# Side-chain swaps in an antibody Fv against Mu-like prophage protein gp16

The target is Mu-like prophage protein gp16 from Enterobacterales.

Target sequence: MLMKNLIKIVHTGKNTLGWDEETYRGVLLRETGKQSAKECTAAELARVVRYMRRQGFTSLPKQGRKPRVAAGRQGMLSKIEALLASAGRPWGYLDGMIARMLGGKKPVEWLDDAQVCRLMQMLIMDAKRHGRL

Starting Fv, numbered sequentially along each chain: VH: QVQLVQSGAEVKKPGASVKVSCKASGYTFGNYTMHWVRQAPGQGLEWMGYIFALGNIIKYNEKFRGKATMTSDTSASTAYMELSSLRSDDTAVYYCARLDVTSNALDYWGQGTTVTVSS VL: DIVMTQSPSTLSASVGDRVTITCKASQDVSKHLAWYQQKPGKAPKLLISDASTLQSGVPSRFSGSGSGTEFTLTISSLQPDDFATYFCQQNRYTPYTFGQGTKLEIK

Predicted complex (target, then binder):
Amino acid sequence: MLMKNLIKIVHTGKNTLGWDEETYRGVLLRETGKQSAKECTAAELARVVRYMRRQGFTSLPKQGRKPRVAAGRQGMLSKIEALLASAGRPWGYLDGMIARMLGGKKPVEWLDDAQVCRLMQMLIMDAKRHGRL
Amino acid sequence: QVQLVQSGAEVKKPGASVKVSCKASGYTFGNYTMHWVRQAPGQGLEWMGYIFALGNIIKYNEKFRGKATMTSDTSASTAYMELSSLRSDDTAVYYCARLDVTSNALDYWGQGTTVTVSS
Amino acid sequence: DIVMTQSPSTLSASVGDRVTITCKASQDVSKHLAWYQQKPGKAPKLLISDASTLQSGVPSRFSGSGSGTEFTLTISSLQPDDFATYFCQQNRYTPYTFGQGTKLEIK
């Protein structure tokens, strides 16, 4: 995970948990031995993120950005979103599915309707196998 | 075992319509897209489109948009295809086939329904 | 639409021969290529998916290869039961187009 992404997650976690600066600095010191995120290694920042998650910060590094698609596909994306949320999975989970199905990375926005339908079908079958439907 | 059983042969006059049925058994009907494929006499195979009942999605090959109407009845595990304004060049065998989502290939086929359009 | 072109259109061979049928796509379809066998008066039967994956119950003498725009179906030792017409189909992009077919006739 890139260093700048970890810093963003820590900042988001501080704000989501409602920590003032004194609390934030105290947690940073306890978890890493340092009082500034810029002094931390990626491993140290990851420890801070794990602590924030234990305190109720429920960020899998965000659910991710919902793909922007043509209006005619919004219904399928809404169903996909619900299936992902039910499984506790972010939008980025689709990247692995697409790579396995199509033999390469491709943004959801570049898929045709049949390919998006195929993703939805796979998520429905997964949900049924695991009792979520 | 997966089985797709289609309705019987039809003979129609030009201008009429026909509705072909495809009853599925041996799997959960709505979990799979159902595809329709045409084969004119002595010719190759032509993909017409699909219906995905649980997703409420129908996709047509644009060549058949307006000619074919695909519907389904999930409670009966049956897919339908209606052909309208029949012409003699609509004479063909029409197959339903299930698509396997992992391979995206048509893994089970109905026996075919012959539609003959003659004046 | 992606045009799929098979060659040869007709192939005559003897029992025991190794035969090869080719399929060419008008654009890149990656590995998204299926092969079907059709006997007279019967529905097509899936033989191979993803260019090279043999379907359950299909004899191991059938194999497929290729990627991108060129694909082959090979029967390593032709049997009498293999007399049929063979179709390739690309399934990367709709409409999922078929090749025109190759009729395999046994001498």
């Amino acid at each position: 995970m890139l260093m700048k992404n970890l810093i963003k997650i820590v900042h988001t976690g501080k704000n989501t948990l409602g920590w003032d600066e004194e609390t934030y600095r105290g947690v940073l010191l306890r978890e890493t031995g340092k009082q500034s995120a810029k002094e931390c290694t990626a491993a140290e920042l990851a420890r801070v993120v794990r602590y924030m998650r234990r305190q109720g910060f429920t960020s899998l590094p965000k659910q991710g950005r919902k793909p922007r698609v043509a209006a005619g596909r919004q219904g399928m994306l809404s169903k996909i979103e619900a299936l992902l949320a039910s499984a506790g999975r972010p939008w980025g989970y689709l990247d692995g599915m697409i790579a396995r199905m199509l033999g390469g990375k491709k943004p959801v926005e570049w898929l045709d309707d049949a390919q998006v339908c195929r993703l939805m079908q796979m998520l429905i079958m997964d949900a049924k196998r695991h009792g979520r439907l | 075992q997966v089985q797709l059983v289609q309705s019987g042969a039809e003979v129609k006059k030009p201008g009429a319509s026909v509705k072909v049925s495809c009853k599925a058994s041996g799997y959960t009907f709505g979990n799979y897209t159902m595809h329709w494929v045409r084969q004119a006499p002595g010719q190759g195979l032509e993909w017409m489109g699909y219906i995905f009942a649980l997703g409420n999605i129908i996709k047509y090959n644009e060549k058949f948009r307006g000619k074919a109407t695909m519907t389904s009845d999930t409670s009966a595990s049956t897919a339908y295809m209606e052909l309208s304004s029949l012409r003699s060049d609509d004479t063909a065998v029409y197959y339903c086939a299930r698509l396997d989502v992992t391979s995206n290939a048509l893994d089970y086929w109905g026996q075919g329904t012959t539609v003959t359009v003659s004046s | 639409d992606i045009v799929m072109t098979q060659s040869p259109s007709t192939l005559s061979a003897s029992v025991g021969d190794r035969v090869t049928i080719t399929c060419k796509a008008s654009q890149d379809v990656s590995k998204h290529l299926a092969w079907y066998q059709q006997k007279p008066g019967k529905a097509p039967k899936l033989l191979i998916s993803d260019a090279s994956t043999l379907q359950s119950g299909v004899p191991s003498r059938f194999s497929g290869s290729g990627s991108g725009t060129e694909f082959t179906l090979t029967i390593s030792s032709l049997q009498p039961d293999d007399f049929a017409t063979y179709f390739c189909q690309q399934n990367r992009y709709t409409p999922y187009t078929f090749g025109q077919g190759t009729k395999l006739e046994i001498k």

All complexes here are modeled, and the binding outcomes drawn from them are predictions rather than measurements.

## 1. VH N31Q + VH N104E

VH Asn31, in CDR-H1, makes a backbone hydrogen bond to target Gln121, while VH Asn104, in CDR-H3, rests against target Arg118. Modeling suggests that these swaps greatly loosen binding compared with the starting Fv, which remains the parent sequence. The candidate cannot be placed reliably on the target, so contacts offer no explanation.

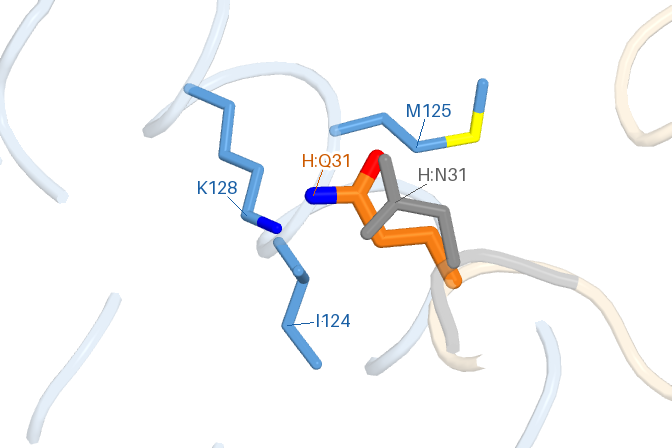
VH N31Q is overlaid on the parent pose, with the old side chain gray, the new one orange, and target Ile124, Met125 and Lys128 blue. Each close-up shows one of several predicted models, with close polar atoms joined by dashes; the discussion ignores those that don't recur across predictions.

## 2. VH N31D + VH T102M

Both original residues form backbone hydrogen bonds, VH Asn31 to target Gln121 and VH Thr102, in CDR-H3, to target Arg118. Relative to the parent sequence, the swaps make a better predicted binder, and both are carried forward.

The backbone bonds persist, and Asp31 adds a salt bridge to target Lys128. This charge pairing plausibly helps, although its effect cannot be separated from that of Met102.

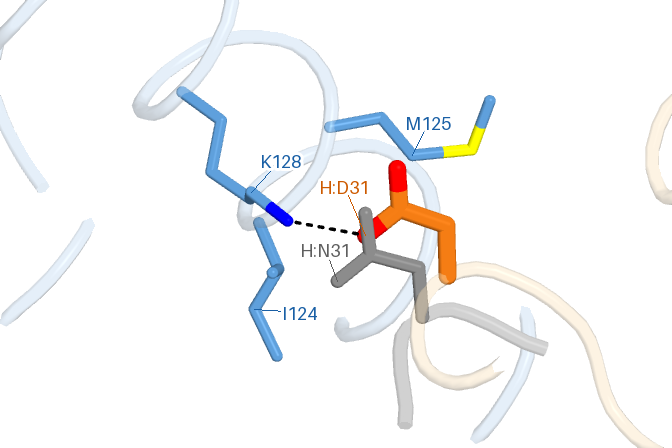
VH N31D is shown with target Ile124, Met125 and Lys128.

## 3. VH T33R + VL Y93F

VH Thr33, in CDR-H1, grazes target Cys117 and Gln121, and VL Tyr93, in CDR-L3, hydrogen-bonds to target Lys106. On this prediction, the pair would make binding much weaker. No dependable pose emerges. Arginine may crowd a site suited to a small residue, and phenylalanine lacks tyrosine's hydrogen-bonding hydroxyl, so either swap could be responsible.

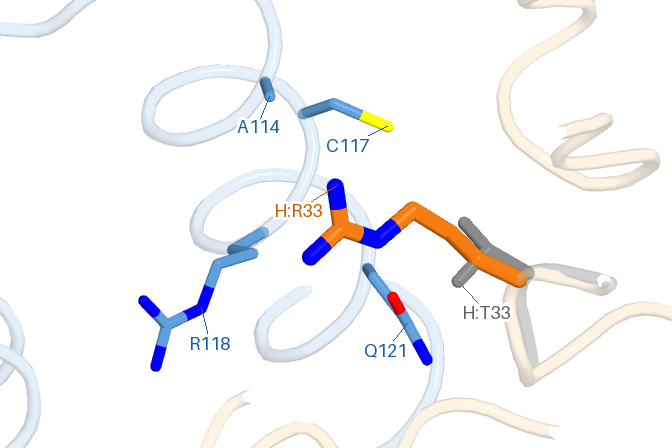
VH T33R is overlaid on the parent pose beside target Ala114, Cys117, Arg118 and Gln121.

## 4. VH F52R

VH Phe52, in CDR-H2, lies against target Cys117, Met120, Gln121 and Ile124. Predicted binding for this candidate shows a large loss relative to the parent sequence. Its pose is uncertain, but the loss belongs to a single swap. A flexible, charged arginine is probably a poor substitute for an aromatic ring on this largely nonpolar helix face.

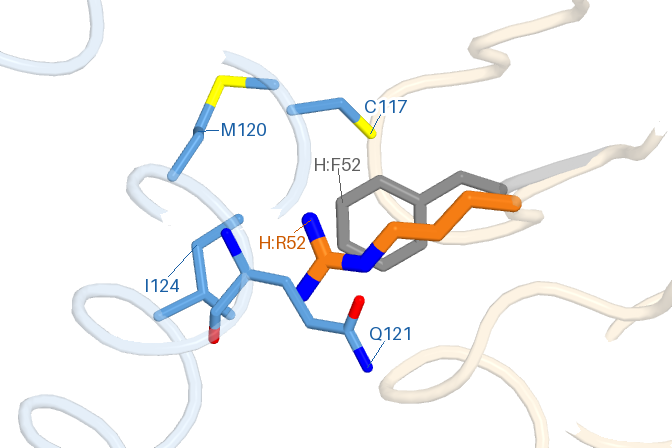
VH F52R is overlaid on the parent pose beside target Cys117, Met120, Gln121 and Ile124.

## 5. VL D28H

VL Asp28, in CDR-L1, has no lasting contact with the target. The modeled complex suggests that the swap leaves binding about the same, and it is not kept. Histidine likewise finds no steady partner, which probably explains why removing the charge matters little.

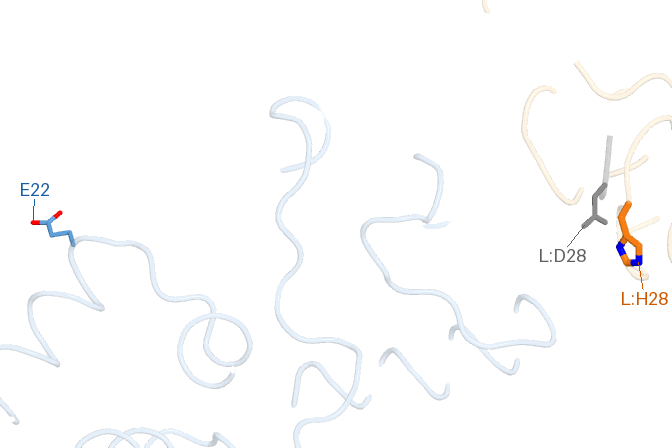
VL D28H is shown with target Glu22.

## 6. VH M102S + VH N104I

Both CDR-H3 residues engage target Arg118, Met102 through a backbone hydrogen bond and Asn104 by packing. Against the parent sequence, the swaps make a far poorer predicted binder. The new contacts are unresolved. Serine gives up nonpolar bulk, and branched isoleucine may fit badly beside the arginine, but the two effects cannot be told apart.

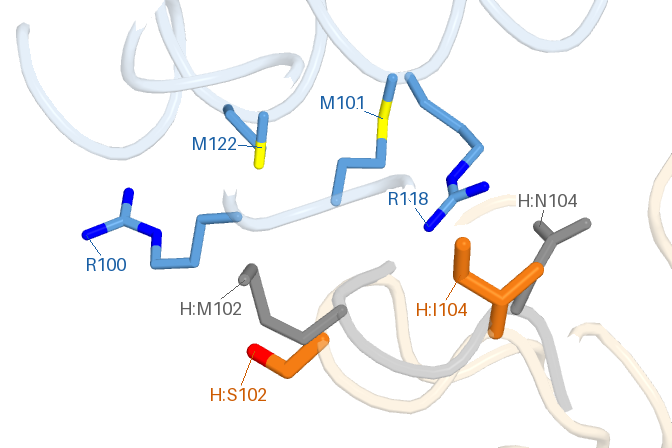
VH M102S + VH N104I is overlaid on the parent pose beside target Arg100, Met101, Arg118 and Met122.

## 7. VH N104Q + VL D28K

VH Asn104 leans on target Arg118, whereas VL Asp28 has no regular partner. On this prediction, the swaps would weaken binding greatly. The model settles on no trustworthy arrangement. Since VL position 28 tolerates histidine, the extra length of glutamine is a reasonable suspect, although the charge reversal to lysine could also contribute.

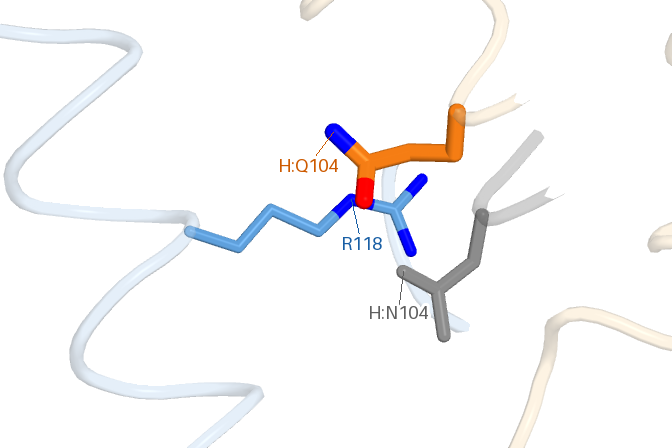
VH N104Q is shown with target Arg118.

## 8. VH F52N + VL R92N

VH Phe52 covers target Cys117, Met120, Gln121 and Ile124. VL Arg92, in CDR-L3, makes a backbone hydrogen bond to target Gln115 and lies near the like charge of target Lys106. The computed result is a large loss of binding relative to the parent sequence.

Neither asparagine can be located with confidence. As with candidate 4, removing the aromatic ring is a likely cause, and it may outweigh any relief of charge repulsion.

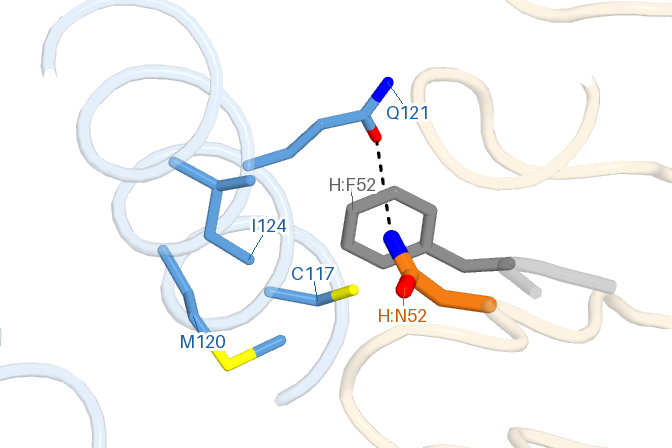
VH F52N is shown with target Cys117, Met120, Gln121 and Ile124.

## 9. VH G55D + VL Y96T

VH Gly55, in CDR-H2, forms a backbone hydrogen bond to target Lys79, and VL Tyr96, in CDR-L3, brushes target Ala114. Modeling suggests that the swaps sharply loosen binding. Without a reliable pose, the cause is conjecture. Glycine may permit a loop shape that aspartate resists, or the tyrosine may support neighboring loops.

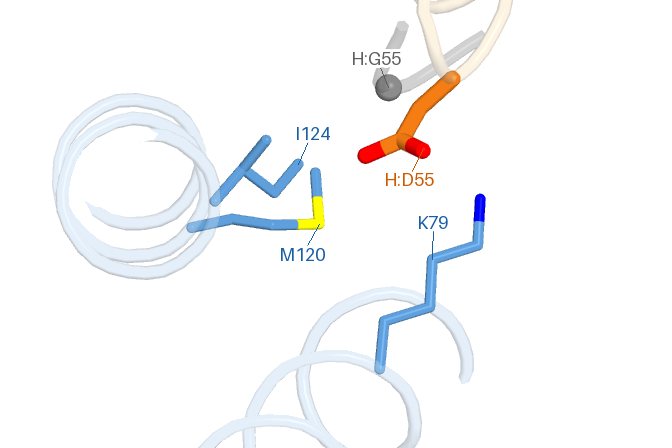
VH G55D is overlaid on the parent pose beside target Lys79, Met120 and Ile124.

## 10. VH N104I + VL T94S

VH Asn104 contacts target Arg118, and VL Thr94, in CDR-L3, makes a backbone hydrogen bond to target Asp112. Relative to the parent sequence, this candidate is predicted to be a much poorer binder. Its placement is unclear. Serine could in principle keep a backbone bond, so suspicion leans toward the isoleucine shared with candidate 6.

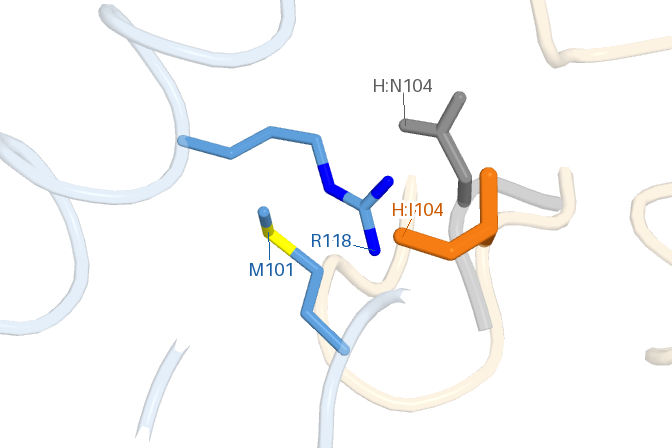
VH N104I is overlaid on the parent pose beside target Met101 and Arg118.

## 11. VH T33N + VH N104T

VH Thr33 lightly touches target Cys117 and Gln121, while VH Asn104 sits against target Arg118. On this prediction, binding would be far weaker, so candidate 2 remains the parent sequence. No new contacts can be assigned. Both replacements are small and polar, which suggests that exact shape matters at one or both sites.

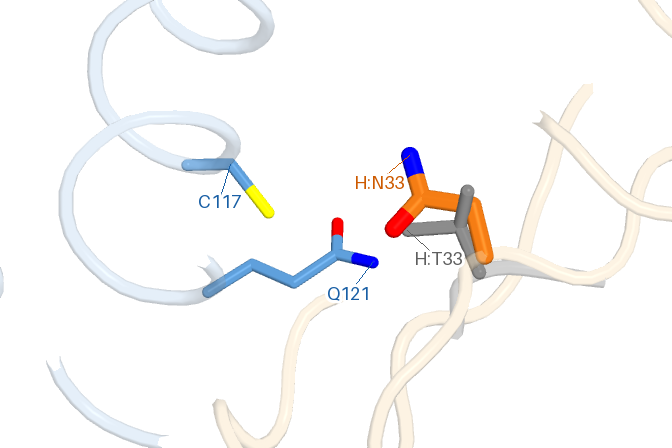
VH T33N is overlaid on the parent pose beside target Cys117 and Gln121.

## 12. VH G30T + VH M102F

VH Gly30, in CDR-H1, has no consistent target contact, and VH Met102 bonds through its backbone to target Arg118. The computed result is a gain in binding over the parent sequence, and both swaps are kept.

Phe102 now packs against target Met122, and Thr30 just reaches target Lys128. The backbone bond from position 102 is no longer seen, and VH Tyr50 loses contact with target Cys117. Aromatic rings pair well with methionine, which may more than repay these losses, though neither swap is tested alone.

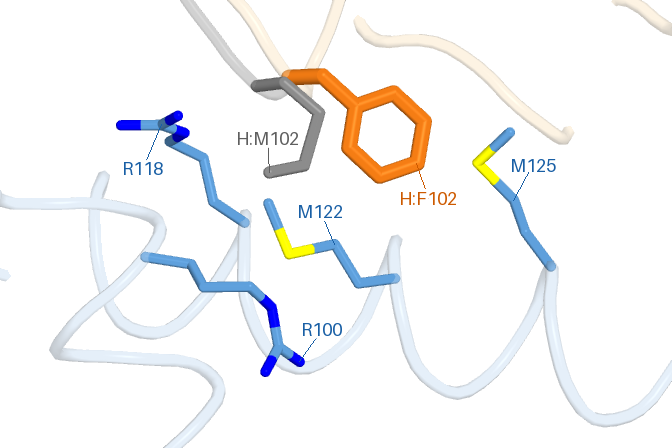
VH M102F is shown with target Arg100, Arg118, Met122 and Met125.

## 13. VL R92Y

In the current parent sequence, VL Arg92 makes a backbone hydrogen bond to target Gln115. The modeled complex suggests that the swap tightens binding, and it is carried forward.

Tyr92 keeps that bond and also rests on target Leu102. Elsewhere, VH Lys59 gains a salt bridge to target Asp113, VL Tyr93 settles against target Gln115, and VL Thr94 regains its backbone bond to target Asp112. The ring probably suits the leucine and helps seat the loop. Removing a positive charge may also help, since earlier models put Arg92 near target Lys106.

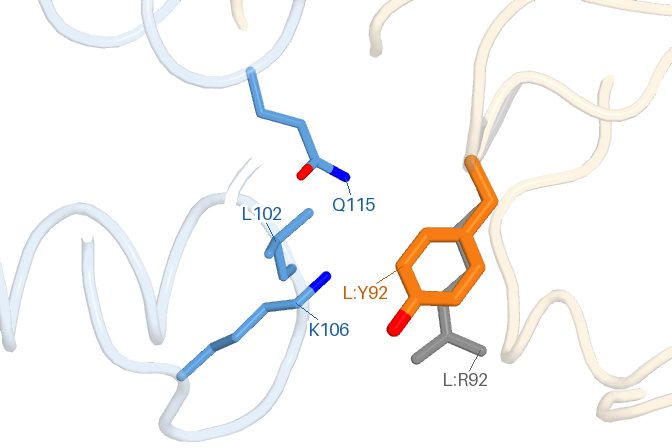
VL R92Y is shown with target Leu102, Lys106 and Gln115.

## 14. VH Y50N + VL S30Y

VH Tyr50, in CDR-H2, lies against target Ala114, and VL Ser30, in CDR-L1, skims target Leu102. Relative to the parent sequence, the swaps make a far poorer predicted binder, and neither is kept.

Neither new residue holds a steady target contact, and the salt bridge from VH Lys59 to target Asp113 disappears. Losing the Tyr50 ring plausibly unsettles this region, although added bulk at VL position 30 may share the blame.

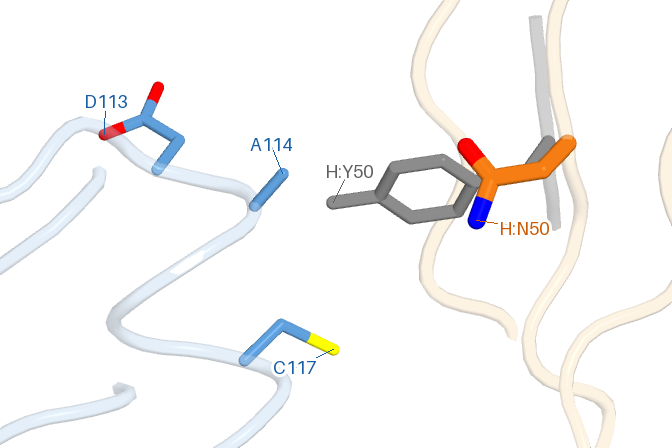
VH Y50N is shown with target Asp113, Ala114 and Cys117.

## What the predictions favor

Candidate 13 ranks highest, carrying VH G30T + VH N31D + VH T102F + VL R92Y. It is predicted to bind far better than the starting Fv, and its interface is modeled with moderate confidence.

Final sequence: VH: QVQLVQSGAEVKKPGASVKVSCKASGYTFTDYTMHWVRQAPGQGLEWMGYIFALGNIIKYNEKFRGKATMTSDTSASTAYMELSSLRSDDTAVYYCARLDVFSNALDYWGQGTTVTVSS VL: DIVMTQSPSTLSASVGDRVTITCKASQDVSKHLAWYQQKPGKAPKLLISDASTLQSGVPSRFSGSGSGTEFTLTISSLQPDDFATYFCQQNYYTPYTFGQGTKLEIK

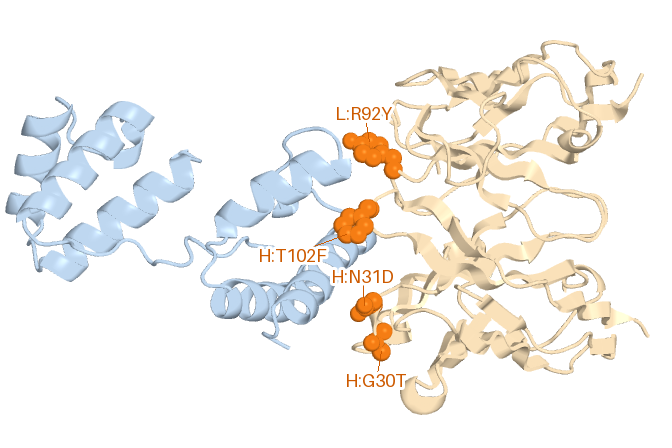
The final complex shows the target in pale blue and the binder in pale orange, with side chains that differ from the start as orange spheres.

The predictions favor aromatic and nonpolar side chains against the target's helices. VH Phe52, Leu54 and Ile57 together cover target Met76, Cys117, Met120 and Ile124, and VH Tyr50 meets target Ala114. VH Val101 and Phe102 share target Met122, with the ring also reaching Met125, while VL His32 and Tyr92 share target Leu102. Single swaps support an aromatic ring over arginine at both VH position 52 and VL position 92.

Around this packing, the models favor matched polar partners. VH Asp31 pairs with target Lys128, VH Lys59 with target Asp113, and VL Tyr93 with target Lys106. VH Asn104 both packs against and hydrogen-bonds to target Arg118, and backbone bonds hold CDR-H1, CDR-H3 and CDR-L3 to the target.

The clearest changes to avoid are removing the VH Phe52 ring and replacing VH Asn104. Every candidate lacking that asparagine is predicted to bind far worse, although each also carries a second swap. On thinner evidence, also from paired swaps, the predictions favor retaining VH Thr33, Tyr50 and Gly55, along with VL Tyr93 and Tyr96.